# Shaping a minibinder against a nucleotidyl transferase domain

A tryptophan on one of the target's helices is the landmark of this site, with a proline, charged side chains and a threonine-bearing loop nearby. The target is a polymerase nucleotidyl transferase domain-containing protein from Hyphomicrobiales, and the binder is a helical chain of 71 residues.

Target sequence: MSGSGRCSPEATTLAQRKRNEATRRTLAADAAVRALRDYARGHGGRYVVFGSYVTGAMRYDSDLDVLVDFPVELTPQAWRFAEDVCAGTAVPLDIHDARTATPAFCERVMSRGLLLP

Starting binder: MEFTEEEREQIGEAAAFIVKARELVRRAEEAAKRGGEGAMEDFEFWKERMERGIERNEANIERVVREKLAQ

Here is the predicted structure of the unmutated complex.
């Protein structure tokens, strides 16, 4: 009698793969948010993070939701920075600008979101 | 016909995005035609990103309507 007690890698279920991805995305989003905070502090605007990251409910298919709220002339650089950070941390980005959102959307995001810096 | 409040918000936010994004690109294009440092780069930046956003928002409207029609 010499049964190996080793768990097989193929025992990873769909549910486990989804949990693993949700954890990965949350950690990547934490790093991205830290970078966004530092950028906003130094460049005269703000990001607002909202959605499942803020509620602590990121799933395997969740994006990091970001509203870019910078002066218009600074927005392309701030937008590119968010894209680069999320590409580098491999977290999908859902990015918005106040100029293309409704006032109601912006108010909801500003009141419930994580304002950065 | 009988959209919920949430469905109305989703459709309205998507429609507003599409209208506002097209106007943003149009204005950036006009600025690029007038010249100025970086105006062409800004136009190319916004056009690419706004076109992707428009496609996404059009798909969102279609999804909400299809789900309603399937009820």
């Amino acid at each position: 009698m010499s049964g190996s007690g080793r768990c097989s890698p193929e025992a990873t279920t769909l549910a486990q793969r989804k949990r693993n991805e949700a954890t990965r995305r949350t950690l990547a989003a934490d790093a991205a948010v830290r970078a966004l905070r530092d950028y906003a502090r130094g460049h005269g605007g703000r990001y607002v993070v909202f959605g499942s990251y803020v509620t602590g409910a990121m799933r395997y298919d969740s994006d990091l939701d970001v509203l870019v709220d910078f002066p218009v002339e600074l927005t392309p650089q701030a937008w590119r920075f968010a894209e680069d950070v999320c590409a580098g941390t491999a977290v999908p980005l859902d990015i918005h600008d106040a100029r293309t959102a409704t006032p109601a959307f912006c108010e909801r995001v500003m009141s419930r979101g994580l304002l950065l810096p | 016909m009988e959209f919920t409040e949430e469905e109305r918000e989703q459709i309205g936010e998507a429609a507003a995005f599409i209208v506002k994004a097209r106007e943003l690109v149009r204005r950036a294009e006009e600025a690029a035609k007038r010249g100025g440092e970086g105006a062409m780069e800004d136009f190319e930046f916004w056009k690419e990103r706004m076109e992707r956003g428009i496609e996404r928002n059009e798909a969102n409207i279609e999804r909400v309507v299809r789900e309603k029609l399937a009820q």

Every structure and outcome here comes from computation, and none has been measured. Each design makes a mutation in the binder and is compared with the reference, the best design so far, which at first is the starting binder.

## 1. F17A

What happens when F17, in the binder's first helix, shrinks to alanine?

Prediction: Computed binding goes down sharply. The phenylalanine ring rests against T100 in the target's loop, whereas alanine hardly reaches it. Threonine offers a methyl group for nonpolar packing, and the ring probably matters because it covers that surface.

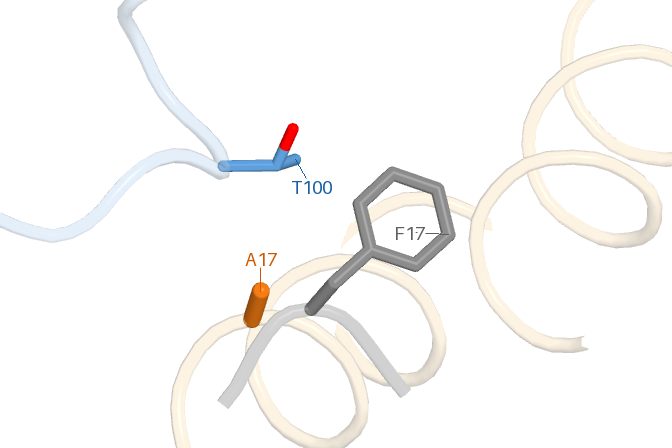
F17A beside the target's T100, with the old side chain in gray, the new one in orange and target residues in blue. These views use one predicted model apiece and draw its polar contacts as dashes; a bond that most other predictions lack is treated as absent in the text.

## 2. A16L

How does the binder respond to leucine in place of the neighboring A16?

Prediction: There is a large drop in computed binding. Alanine only grazes the target's T100 and T102. Leucine packs against T102, but the binder's K20 stops packing on the target's A101. The extra bulk may disturb how the helix sits against the loop, though the contacts alone hardly explain so large a loss.

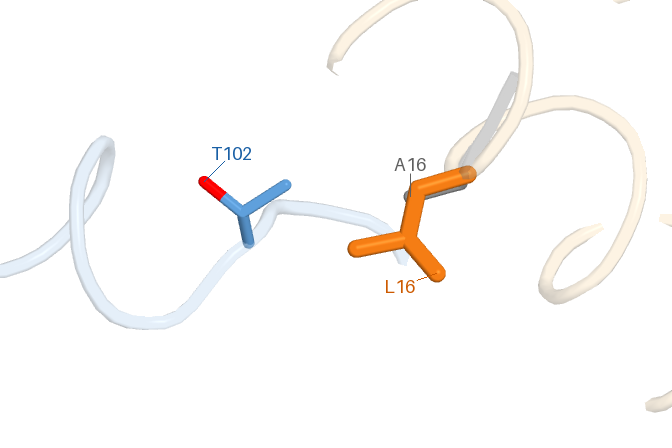
A16L with the target's T102.

## 3. L24K

Farther along the first helix, what does lysine do in place of L24?

Prediction: Computed binding goes down a long way. Leucine lightly brushes the target's R99 and T100, while lysine forms a salt bridge with D97 on a target strand. The pose shifts, and the binder's K20 loses its packing on the target's A101. The new charge pair apparently cannot make up for removing a nonpolar side chain here.

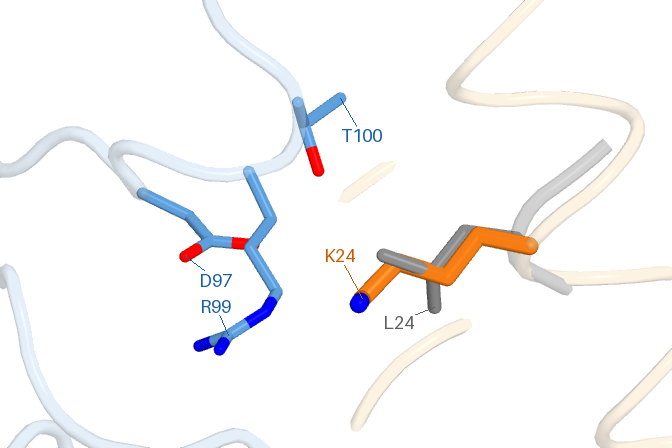
L24K with the target's D97, R99 and T100.

## 4. E13G

What follows from removing the side chain of the binder's E13?

Prediction: Computed binding holds about level. Glutamate packs against the target's F105 and pairs with R108, whereas glycine merely skims T102. Elsewhere, the binder's K20 trades packing on the target's A101 for a hydrogen bond to its backbone, and the binder's W46 trades the target's W79 for D97. Either the glutamate adds little or these adjustments compensate. The reference keeps E13.

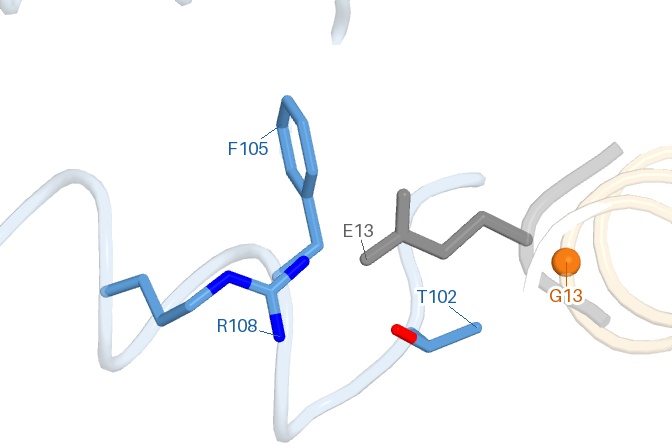
E13G with the target's T102, F105 and R108.

## 5. R52L

In the binder's second helix, what is the effect of turning R52 into leucine?

Prediction: Little changes in computed binding. Arginine only just reaches the target's E83, and leucine makes no lasting contact. Opposite charges that scarcely meet probably contribute little. The mutation is not kept.

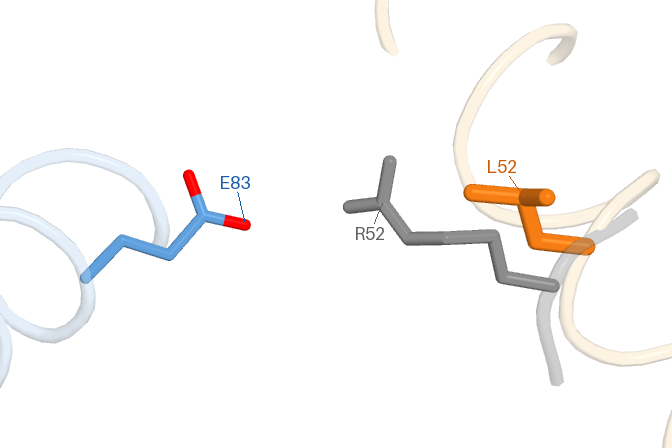
R52L near the target's E83.

## 6. L24Q

How does glutamine fare at binder position 24?

Prediction: Down goes computed binding, by a wide margin. Leucine's light contact with the target's R99 and T100 gives way to a complex that cannot be modelled reliably. Since both a charged and a neutral polar replacement lose ground, leucine's hydrophobic character likely matters, perhaps for the binder's own fold as well.

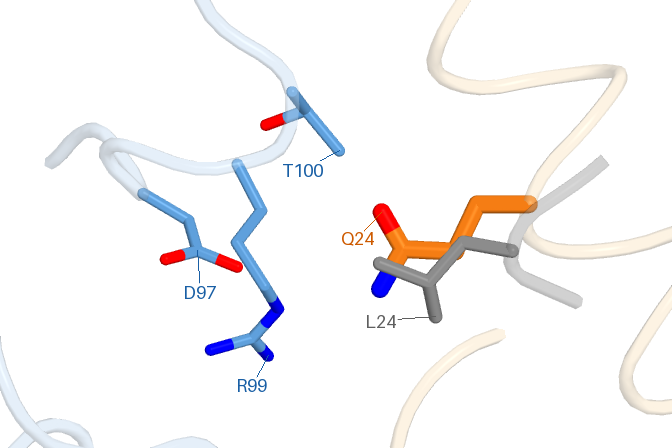
L24Q with the target's D97, R99 and T100.

## 7. W46R

What if the binder's W46, in the second helix, becomes arginine?

Prediction: Computed binding goes down steeply. Tryptophan lies against T75, P76 and W79 on the target's helix, but with arginine no dependable placement emerges. A flexible, charged side chain is probably a poor match for this largely nonpolar patch.

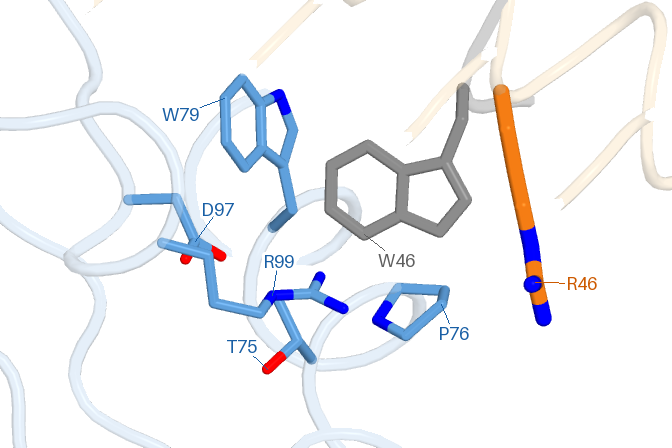
W46R laid onto the reference pose, with the target's T75, P76, W79, D97 and R99.

## 8. R49K

What comes of exchanging the binder's R49 for lysine?

Prediction: Computed binding stays much the same. Like arginine, lysine packs along the target's W79 and forms a salt bridge with E83, despite the like charge of R80 nearby. Both offer a hydrocarbon stem with a positive tip. Packing lapses between binder K20 and target A101, and between binder W46 and target W79, at no evident cost. The reference retains arginine.

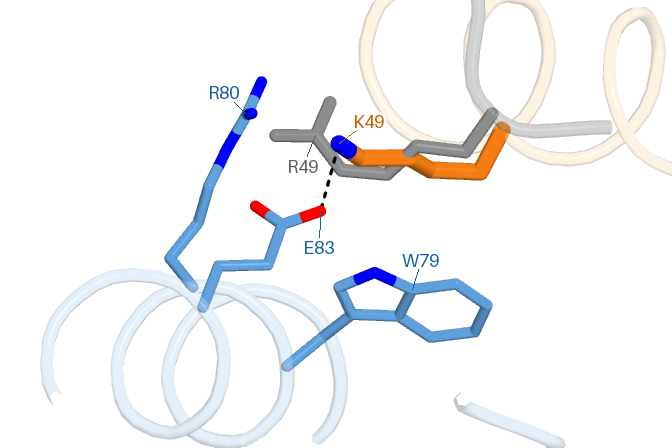
R49K with the target's W79, R80 and E83.

## 9. T4S

What does serine do in place of T4, in the binder's opening loop?

Prediction: The mutation leaves computed binding essentially unchanged. Neither residue keeps any contact with the target, and both are small and carry a hydroxyl, so the interface has little reason to respond. T4 stays.

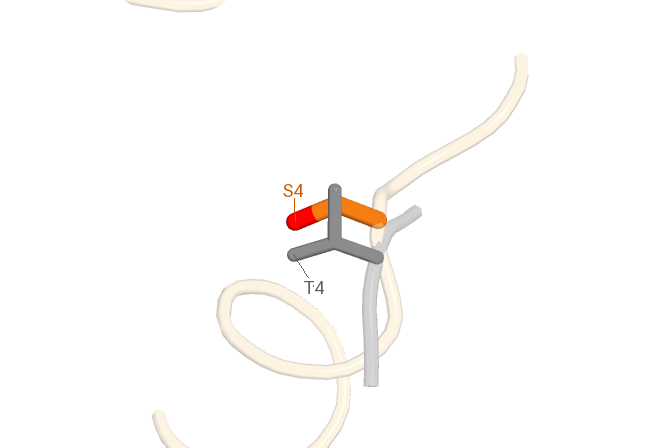
T4S, with no target residue close enough to draw.

## 10. V19P

What happens when proline replaces V19 within the binder's first helix?

Prediction: Computed binding goes up. Neither valine nor proline steadily touches the target, and the only contact change is that the binder's W46 stops packing on the target's W79, which does not explain the gain. Proline lacks a backbone amide hydrogen and often bends helices, so a change in binder shape is one possibility. This design becomes the reference.

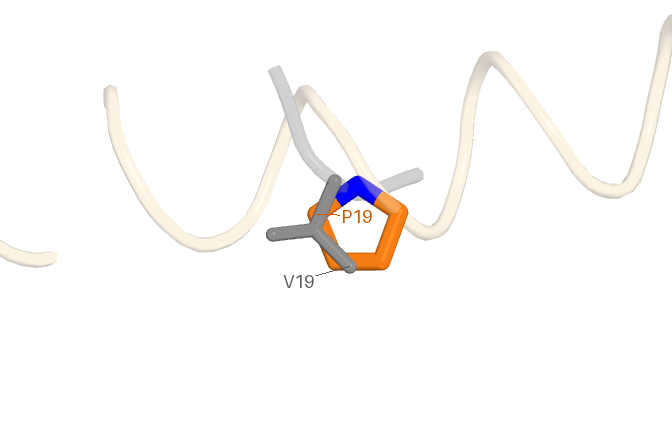
V19P, with no target residue near enough to show.

## 11. K20Y

With P19 in place, how does tyrosine fare instead of the binder's K20?

Prediction: A large fall in computed binding follows. Lysine lies along the target's T100 and A101, while the tyrosine variant has no trustworthy pose. A slender, flexible chain may fit this loop in a way that a broad, rigid ring cannot, and the lost charge could also matter.

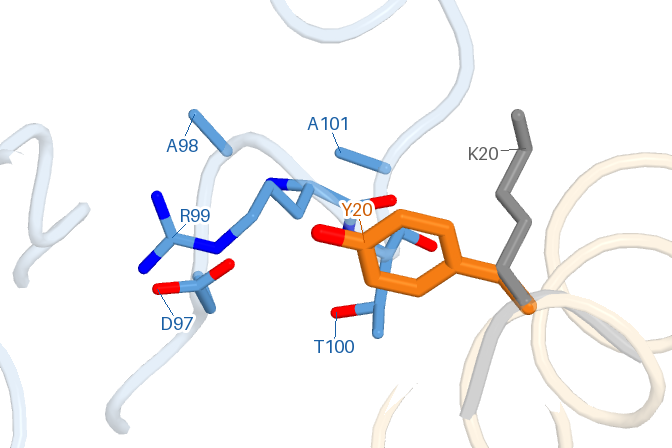
K20Y laid onto the reference pose, with the target's D97, A98, R99, T100 and A101.

## 12. R49E

What is the result of reversing the charge at binder position 49?

Prediction: Computed binding goes far down. Arginine packs on the target's W79 and pairs with E83, but with glutamate the binder cannot be placed with confidence. Repulsion from E83 is a plausible cause, and the target's nearby R80 seems to offer no rescue.

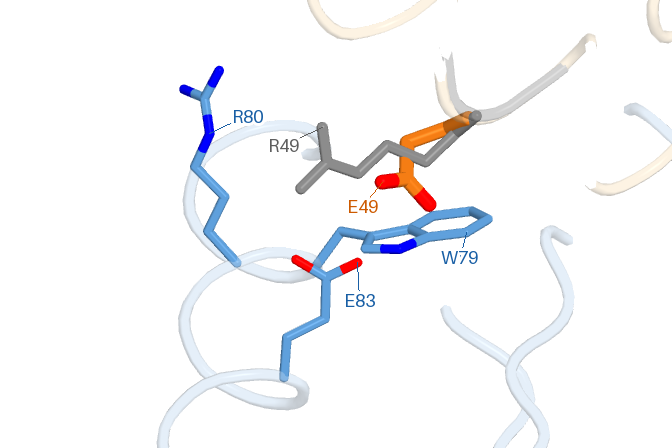
R49E laid onto the reference pose, with the target's W79, R80 and E83.

## 13. R49F

And if the binder's R49 becomes phenylalanine?

Prediction: Here too computed binding goes down heavily, and the pose is uncertain. A ring could in principle pack on the target's W79, but it cannot replace arginine's salt bridge to E83. Of the replacements tried here only lysine holds level, which suggests a need for positive charge on a long stem.

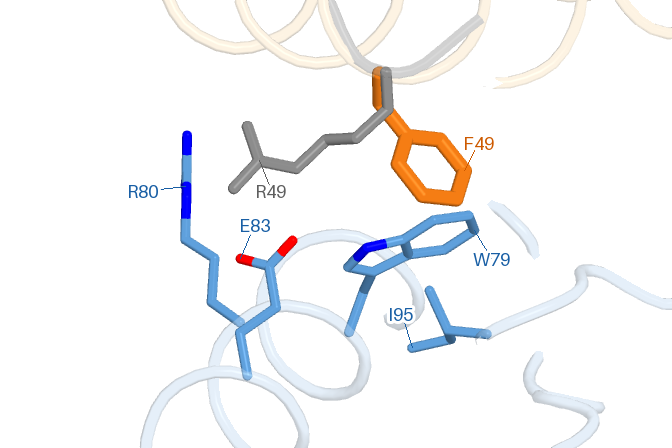
R49F laid onto the reference pose, with the target's W79, R80, E83 and I95.

## 14. W46F

How does phenylalanine compare with tryptophan at binder position 46?

Prediction: Computed binding goes up, and the reference now carries V19P/W46F. In the previous reference, tryptophan packs on the target's T75 and P76. Phenylalanine keeps both and also reaches W79.

The pose shifts as well. The binder's L24 now packs on the target's D97 and its A31 on E73, while its R27 approaches the like-charged R99. The binder gives up E13's salt bridge to R108, K20's packing on A101 and F45's packing on P76. The smaller ring may let it settle into a better overall fit.

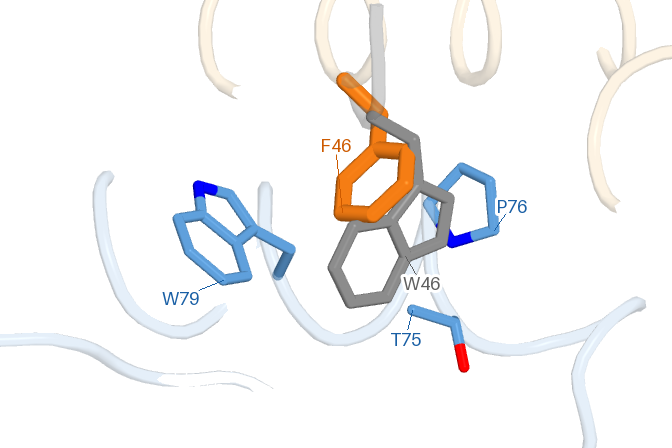
W46F with the target's T75, P76 and W79, the old binder laid onto the new pose.

## 15. F46V

What does valine do in place of the binder's F46?

Prediction: Computed binding goes down markedly. Phenylalanine spans the target's T75, P76 and W79, whereas valine yields no reliable pose. Though nonpolar, its short, branched side chain is probably too small to cover the patch.

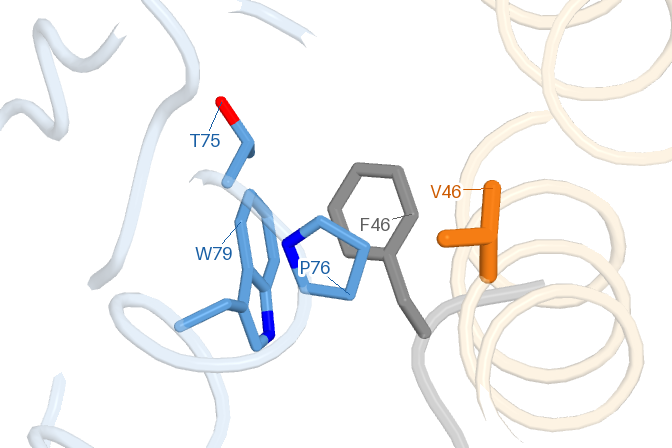
F46V with the target's T75, P76 and W79.

## 16. F43W

One helical turn earlier, what follows from enlarging the binder's F43 to tryptophan?

Prediction: No real change appears in computed binding. Either ring only grazes the target's P76, so the added area seems to go unused. The salt bridge from the binder's E41 to the target's R80 disappears without apparent penalty. The reference keeps F43.

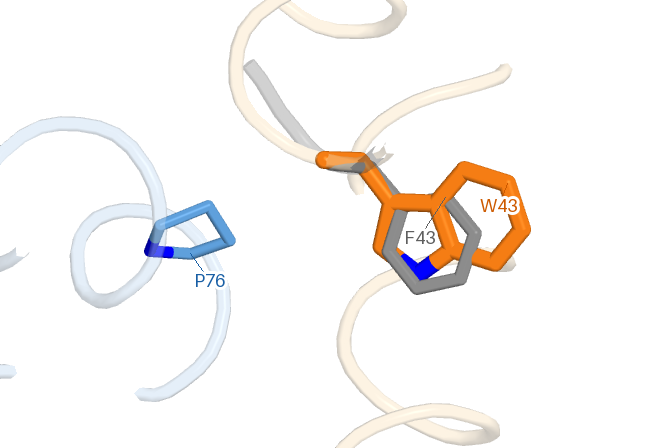
F43W near the target's P76.

## 17. F46M

How does methionine fare at binder position 46?

Prediction: Computed binding goes down substantially. Methionine touches the same target residues as phenylalanine: T75, P76 and W79. The binder's D42 gains a hydrogen bond to the target's Q77 and its F45 gains packing on W79, while its E41 loses the bridge to R80. That bridge also vanishes with F43W, so these changes do not explain the drop. A flat, rigid ring probably fits better than a flexible chain. F46 stays.

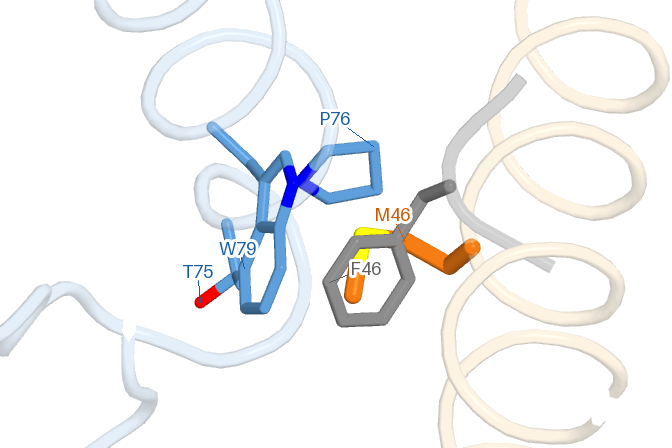
F46M with the target's T75, P76 and W79.

## What the target wants

The best design is V19P/W46F. Its computed binding is far above that of the starting binder, and its interface is modelled with confidence.

Final binder: MEFTEEEREQIGEAAAFIPKARELVRRAEEAAKRGGEGAMEDFEFFKERMERGIERNEANIERVVREKLAQ

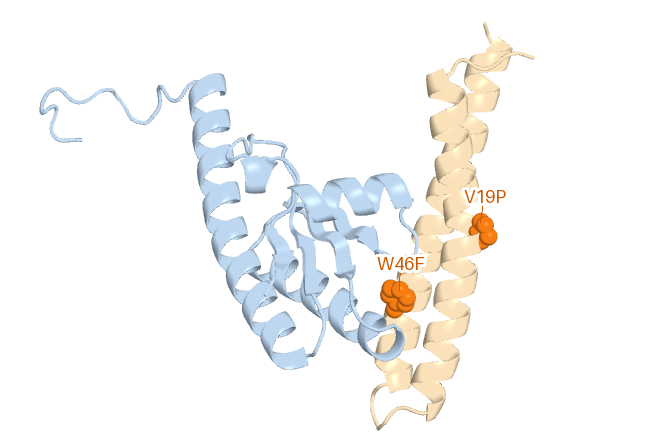
The final complex, with the target in pale blue, the binder in pale orange and side chains that differ from the start as orange spheres.

On the target's helix, the predictions favor an aromatic ring at binder position 46, preferably phenylalanine, against T75, P76 and W79. At binder position 49 they favor arginine or lysine, lying along the target's W79 and pairing with E83. The binder's D42, F45 and M50 also contact this helix, but their preferences are untested.

Along the target's strand and loop, the predictions favor the binder's F17 over T100, its slender K20 against T100 and the A101 backbone, and its nonpolar L24 against D97 and R99. They also favor a small residue at binder position 16 and, for reasons the contacts leave open, proline at 19. Binder positions 4, 13, 43 and 52 tolerate the mutations tried.

The changes predicted to do harm are shrinking F17 to alanine, adding bulk at 16, placing tyrosine at 20, making 24 polar, removing the ring at 46 and giving up the positive charge at 49. A new salt bridge or hydrogen bond does not by itself make up for a poorly suited side chain in these models.